# Editing a minibinder against the CRADD-like death domain-containing protein of Haliotis

Target sequence: MSSDGAGASEDTGSHSQEQEEACFPAWFRRSVPENRQRQKLTQKSLMMLVPFIGGNWEFVAMELDITAAQVEKFKKANPGSPDSQMMNVFLKWLQARGSEATLEAFVRVLWKCNNLCTVDWDGIEKILINGNNMD

Starting binder sequence: QEDFRDVLNAAFRLFRRAFAQVFRANRRNRRRRRRRGRREFRRNVRNVLRIMAKLLRQVLREYRAHLRRRRRRRRQ

Here is the predicted structure of the unmutated complex.
């Protein structure tokens, strides 16, 4: 009767892994170094990723909390150039969020939009895993 | 000053395009397998509706600002 401590509590942390995998492509957490996941996304990295984002990309902007008015402004300023439109919109996000605009944050939003917009994940995976160009 | 009209028109275009994509994906899921298709469809519809709610709030803010400005001008 000397141990009052049945106070060892056990967490059920194993359920969190499936929720994390639902938030990201399977390869992202496994194959991209954690320090790169948490790095602020650079303009150069955005330029390399934007070609792989296609139809309905405006949903990505909405999930990044860029207003529809700002999106329409950039579409009018850059007619016929979706890549330029996306670059300008996503640069607004980089500026607005500062250090919180990380690679992880961007990929999380892209994955959330995966069924709503066209994303070439094979191209994105290649860029991010071969990472030397990202720096 | 037609910013709210531009935002509303953009919202309808996105809404129409997003649901078209969601229904196409659901049709594909039904043809191959149905195990997770209904959950995925519901999640996609919920995501579209959530984004539409964001857009509607933006339109309403712009509209209220427009009306407040018109009221002040009309009172002169």
């Amino acid at each position: 009767m000397s141990s009052d401590g049945a106070g060892a509590s056990e967490d059920t942390g194993s359920h969190s892994q499936e929720q994390e995998e639902a938030c990201f492509p399977a390869w992202f957490r496994r194959s991209v170094p954690e320090n790169r996941q948490r790095q602020k996304l650079t303009q150069k990295s955005l330029m390399m990723l934007v070609p792989f984002i296609g139809g309905n990309w405006e949903f990505v902007a909405m999930e990044l909390d860029i207003t529809a008015a700002q999106v329409e402004k950039f579409k009018k300023a850059n007619p016929g150039s979706p890549d330029s439109q996306m670059m300008n919109v996503f640069l607004k996000w980089l500026q607005a969020r500062g250090s919180e605009a990380t690679l992880e944050a961007f990929v999380r939003v892209l994955w959330k939009c995966n069924n709503l917009c066209t994303v070439d994940w094979d191209g994105i995976e290649k860029i991010l895993i071969n990472g030397n160009n990202m720096d | 000053q037609e910013d709210f009209r531009d935002v509303l028109n953009a919202a309808f275009r996105l809404f129409r395009r997003a649901f078209a994509q969601v229904f196409r994906a659901n049709r594909r899921n039904r043809r191959r397998r149905r195990r997770r298709g209904r959950r995925e469809f519901r999640r996609n519809v919920r995501n579209v509706l959530r984004i539409m709610a964001k857009l509607l709030r933006q339109v309403l803010r712009e509209y209220r600002a427009h009306l407040r400005r018109r009221r002040r001008r009309r009172r002169q």

All structures and binding effects described here are computed predictions, not measurements.

## Round 1: A10V and K54V

Should we expect A10V with K54V to boost binding?

Result: No, expect a steep decline. In the starting design, binder Ala10 on helix 1 rests against target Glu72. Lys54 on helix 2 forms a salt bridge with target Asp65 and a hydrogen bond to the Met62 backbone. Valine can make neither bond, and the variant has no reliable predicted placement. Either edit could contribute, and the starting design remains the working design.

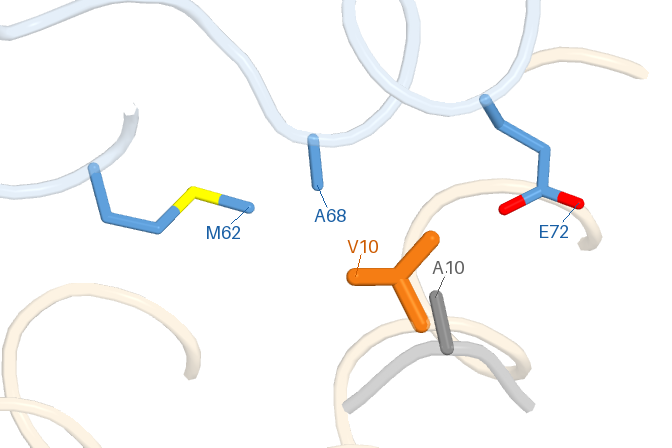
A10V near target Met62, Ala68 and Glu72, with the old side chain gray, the new one orange and target residues blue. Here and below, any dashes link polar atoms that lie close in one sampled model; some don't hold up in repeat predictions, and the text doesn't count them.

## Round 2: L14V

Would the L14V variant outcompete the working design for the target?

Result: No, it is predicted to lose. Binder Leu14 on helix 1 packs against target Glu58 and Phe59. With valine, the binding geometry becomes uncertain. The shorter side chain may fit this patch less snugly, and leucine stays.

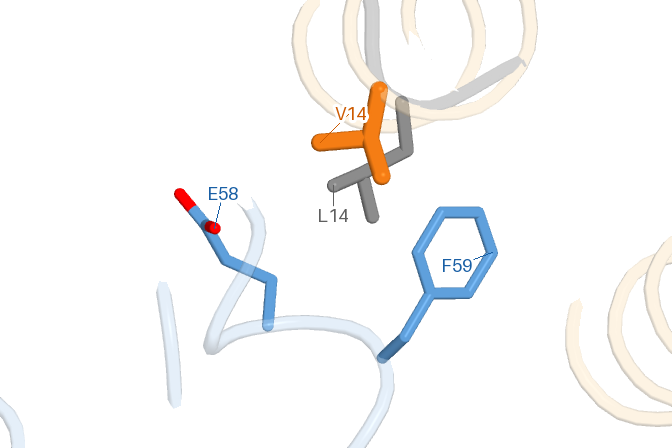
L14V beside target Glu58 and Phe59.

## Round 3: D6L and Q58M

Is predicted binding worse or better with D6L and Q58M?

Result: Much worse. Binder Asp6 on helix 1 pairs with target Lys76, while Gln58 on helix 2 lies against target Thr67 and hydrogen-bonds to the Ala68 backbone. The hydrophobic replacements are ill suited to such polar bonds, and no dependable complex emerges. Their separate effects are unknown, and neither is kept.

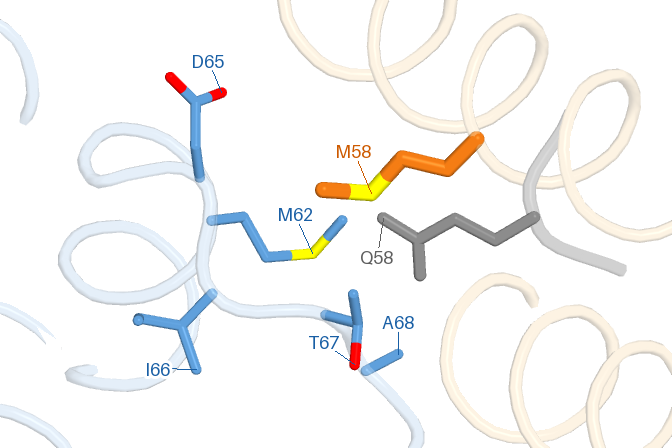
Q58M near target Met62, Asp65, Thr67 and Ala68.

## Round 4: R17Q

Should we expect R17Q to boost binding?

Result: No, expect about the same binding. Binder Arg17 on helix 1 hydrogen-bonds to target Asn56 and pairs with Glu58, but also sits near the like-charged Lys75. Glutamine only grazes Asn56. However, binder Arg13 picks up a salt bridge to target Glu58, and binder Gln21 settles against Leu116. These gains and the relief of repulsion may offset the loss. The working design keeps Arg17.

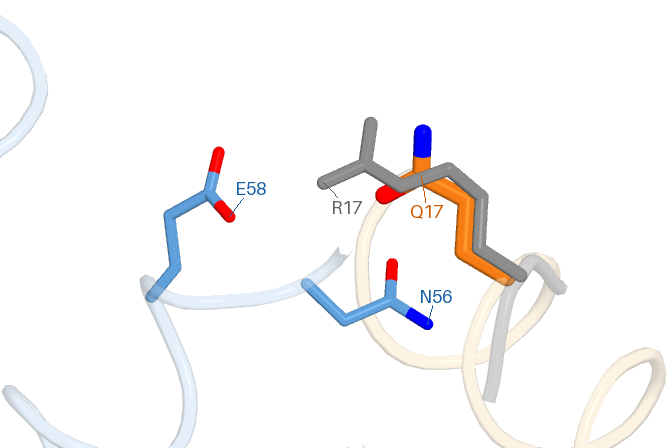
R17Q beside target Asn56 and Glu58.

## Round 5: E40A and L55P

Would the variant with E40A and L55P outcompete the working design?

Result: No, it is predicted to lose by a wide margin. On binder helix 2, Glu40 hydrogen-bonds to target Asn115 and Leu55 leans on Met62. Alanine cannot make that bond, and proline tends to disrupt helices. Either could explain why the variant finds no convincing position on the target. Both edits are dropped.

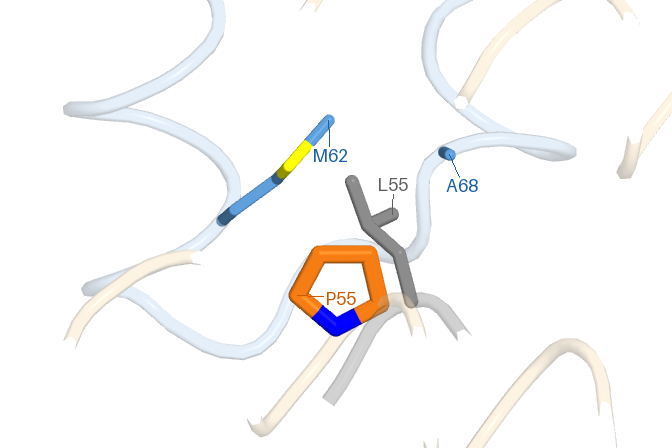
L55P near target Met62 and Ala68.

## Round 6: R50Y

Is predicted binding worse or better with R50Y?

Result: Worse. Binder Arg50 on helix 2 forms a salt bridge with target Glu63, despite the positive Lys112 nearby. Tyrosine hardly reaches Glu63. The bridge seems to be worth more than the repulsion costs, and arginine stays.

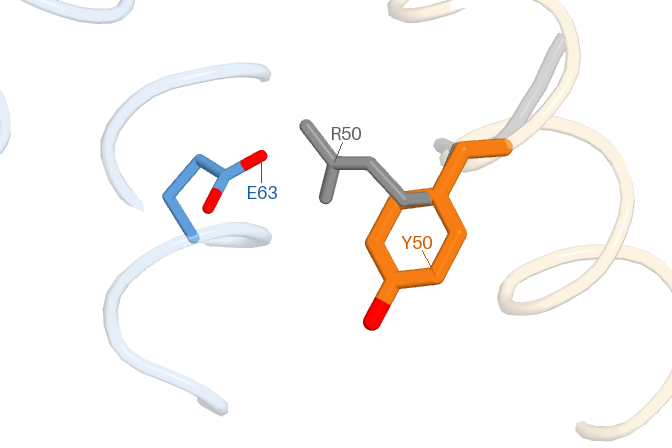
R50Y beside target Glu63, with the old binder laid onto the new pose.

## Round 7: K54N

Should we expect K54N to boost binding?

Result: No, expect a sharp decline. Asparagine is polar, but shorter than lysine and uncharged, and the variant cannot be placed with confidence. Binder Lys54 probably needs its reach and charge to engage target Asp65 and the Met62 backbone together. That reading also fits round 1, and Lys54 stays.

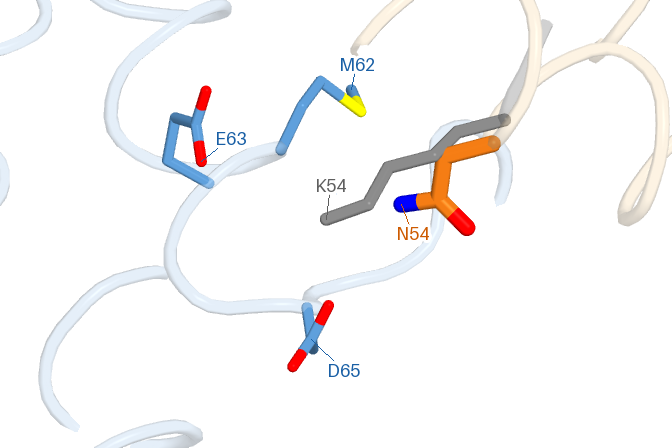
K54N near target Met62, Glu63 and Asp65.

## Round 8: A10H and V22F

Would the variant with A10H and V22F outcompete the working design?

Result: No, it is predicted to lose. On binder helix 1, Ala10 simply rests on target Glu72, whereas histidine packs against Ala68 and Glu72 and hydrogen-bonds to both, using the backbone of Ala68. Binder Val22 brushes target Leu116, while phenylalanine has no lasting contact.

Elsewhere, binder Arg50 gains packing against target Glu63 and Lys112, as does Lys54 against Met62. But binder Val7 loses target Ala68, Glu40 loses its bond to Asn115, and Val48 loses Leu116. The local gains may come at the expense of the overall fit. Neither edit is kept.

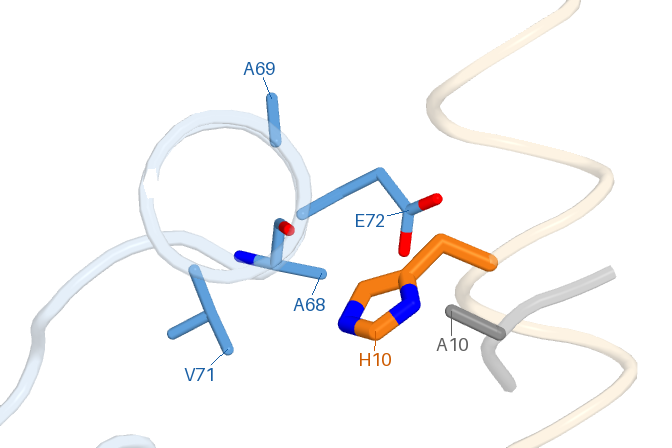
A10H among target Ala68, Ala69, Val71 and Glu72.

## Round 9: L14F and E40H

Is predicted binding worse or better with L14F and E40H?

Result: Worse. A bulky ring replaces binder Leu14 against target Glu58 and Phe59, and histidine replaces Glu40, the binder's partner for target Asn115. The resulting complex is too uncertain to read contacts from. A poorer fit at either position is possible, and both edits are discarded.

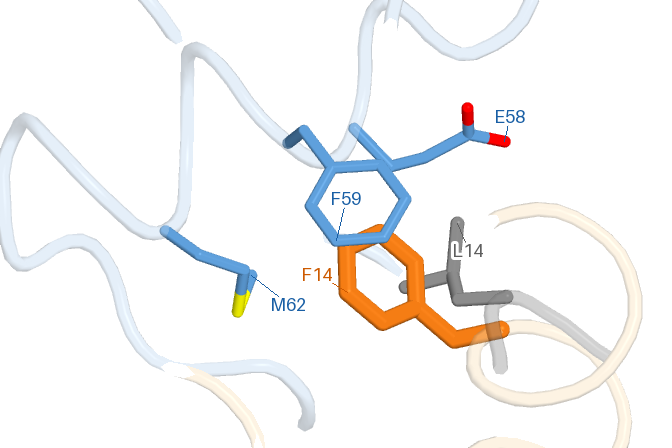
L14F near target Glu58, Phe59 and Met62, with the variant laid onto the earlier design's pose.

## Round 10: L14K

Should we expect L14K to boost binding?

Result: No, expect a decline. Lysine at binder position 14 could in principle pair with target Glu58, but it also brings a charge up to Phe59, and no trustworthy arrangement appears. Taken with the valine and phenylalanine variants, this suggests the site prefers leucine's shape and hydrophobicity. Leu14 stays.

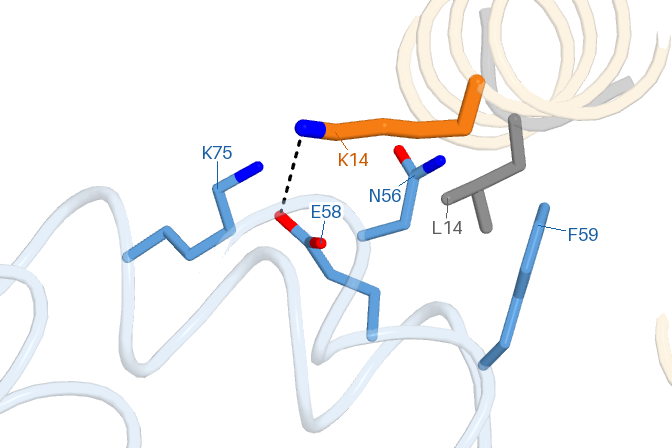
L14K near target Asn56, Glu58, Phe59 and Lys75.

## Round 11: Q58E

Would the Q58E variant outcompete the working design?

Result: Yes, it is predicted to win. Binder Gln58 touches target Thr67 and bonds to the Ala68 backbone. Glutamate keeps these contacts, adds packing against Ala68 and also hydrogen-bonds to the Ala69 backbone. These alanines begin a target helix, where exposed backbone NH groups likely welcome a negative charge. Q58E enters the working design.

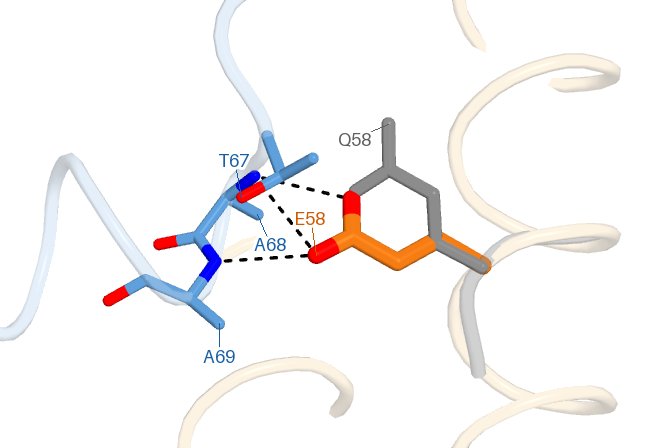
Q58E beside target Thr67, Ala68 and Ala69.

## Round 12: A18R and L55S

Is predicted binding worse or better with A18R and L55S?

Result: Much worse. Binder Ala18 on helix 1 touches target Phe59, and Leu55 covers Met62. One hydrophobic contact residue becomes large and charged, the other small and polar, and the binder's placement becomes doubtful. Either change could spoil the packing, and neither is retained.

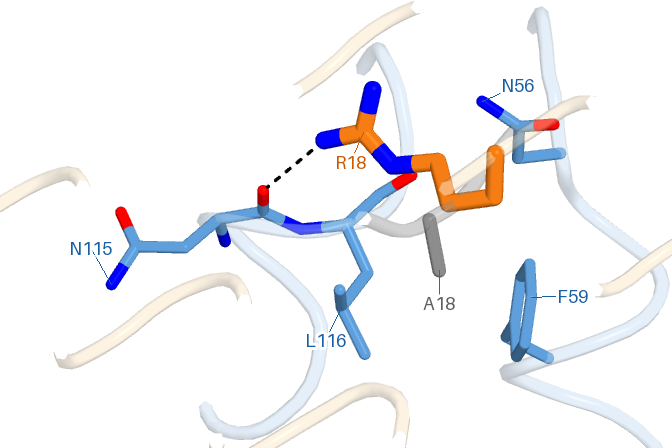
A18R near target Asn56, Phe59, Asn115 and Leu116.

## Round 13: I51E and K54F

Should we expect I51E with K54F to boost binding?

Result: No, expect a large drop. Binder Ile51 on helix 2 packs against target Phe59, Met62 and Glu63. Glutamate would put a charge against hydrophobic side chains and beside another acid, while phenylalanine cannot form Lys54's bonds. No credible complex is found. Replacing Lys54 alone is very costly in round 7, so the share due to I51E is unclear. Both edits are set aside.

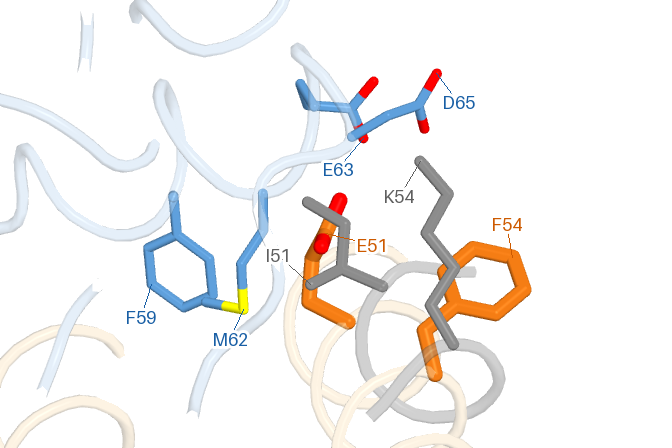
I51E and K54F near target Phe59, Met62, Glu63 and Asp65.

## Round 14: A18L and I51L

Would the variant with A18L and I51L outcompete the working design?

Result: Yes, it is predicted to come out ahead. Both new leucines keep their predecessors' target partners: Phe59 for Leu18, and Phe59, Met62 and Glu63 for Leu51. Binder Arg50 gains packing against target Lys112, and Lys54 adds a bond to the Glu63 backbone. Binder Arg13 moves clear of the like-charged target Lys75, while Val7 loses Ala69 and Leu14 loses Glu58.

A closer hydrophobic fit around Phe59 is a plausible reason, though neither edit can be credited alone. Both are carried forward.

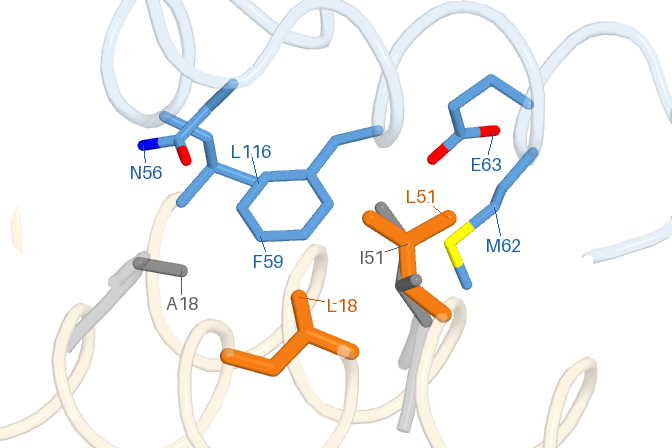
A18L and I51L near target Phe59, Met62, Glu63 and Leu116.

## Round 15: N44S and N47V

Is predicted binding worse or better with N44S and N47V?

Result: Better. On binder helix 2, Asn44 bonds to the backbone of target Asn115, and serine still hydrogen-bonds to that residue. Binder Asn47 bonds to the target Lys112 backbone, whereas valine packs against Lys112 and Leu116. Binder Leu14 also gains target Met62, while Arg50 stops packing on Lys112.

The pair may help by extending hydrophobic coverage while preserving a polar link. Both edits join the working design.

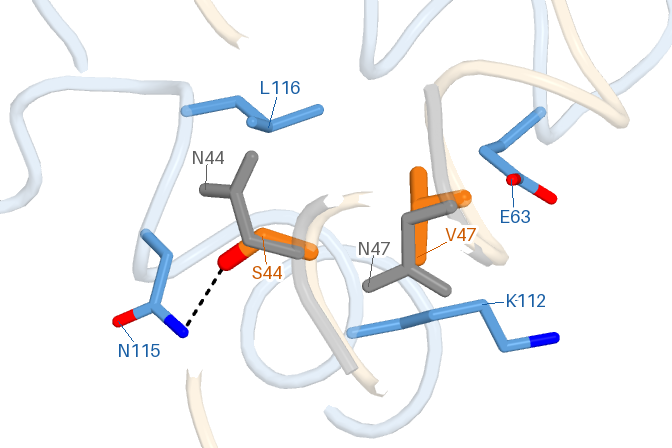
N44S and N47V near target Glu63, Lys112, Asn115 and Leu116.

## Round 16: R17E and L18K

Should we expect R17E with L18K to boost binding?

Result: No, expect a major decline. In the working design, binder Arg17 engages target Asn56, Glu58 and Phe59. Glutamate holds no steady contact, perhaps because target Glu58 repels it. Lys18 touches Phe59, as leucine does, and also Asn56, but brings a charge to a hydrophobic patch. Binder Leu14 regains target Glu58, while Gln21 loses Leu116.

Since R17Q is tolerated, losing arginine may matter less than adding these charges. Neither edit is kept.

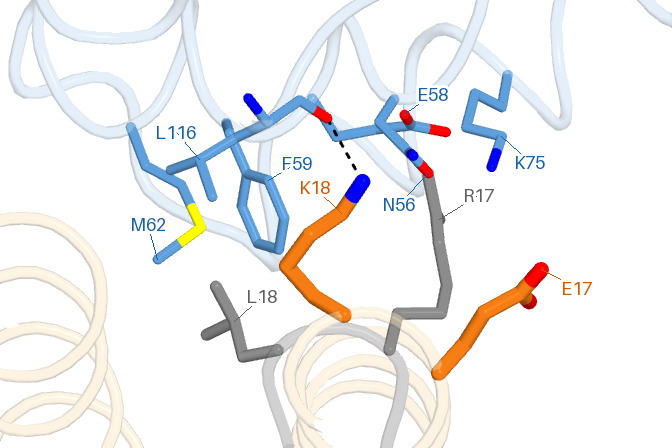
R17E and L18K near target Asn56, Glu58, Phe59 and Lys75.

## The overall best design

The best design comes from round 15 and carries A18L, N44S, N47V, I51L and Q58E. It is predicted to bind far better than the starting design, with a confidently modelled interface.

Final sequence: QEDFRDVLNAAFRLFRRLFAQVFRANRRNRRRRRRRGRREFRRSVRVVLRLMAKLLREVLREYRAHLRRRRRRRRQ

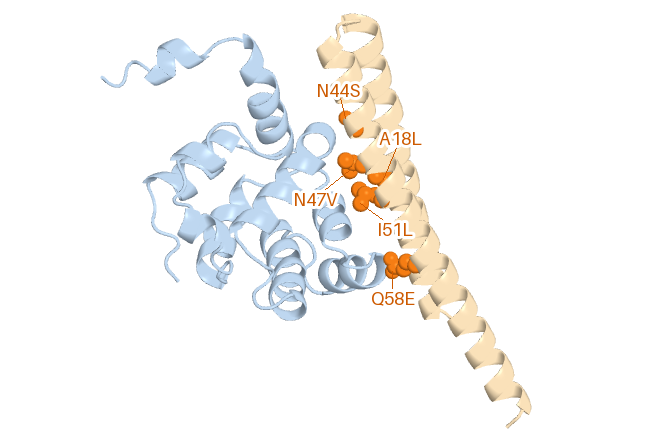
The whole final complex, with the target pale blue, the binder pale orange and side chains that differ from the start as orange spheres.

## What this target wants from a binder

The predictions favor a hydrophobic center. Binder Leu14, Leu18, Leu51 and Leu55 cover target Phe59 and Met62, while Val47 and Val48 cover Leu116. The evidence for leucine is most direct at position 14, because the edits at 18, 47, 51 and 55 all come in pairs.

Around that center, they favor matched polar groups: binder Lys54 for target Asp65 and the nearby backbone, Arg50 for Glu63, and binder Glu58 for the helix start at Ala68 and Ala69. Binder Ser44 bonds to target Asn115, and Asp6 pairs with Lys76, though neither position is tested alone. Position 17 accepts arginine or glutamine.

The predictions argue against replacing Lys54 or Arg50 with an uncharged residue, or putting charges into the hydrophobic center. With less certainty, they also discourage proline or serine at position 55, an acid at 17 and larger side chains at 10.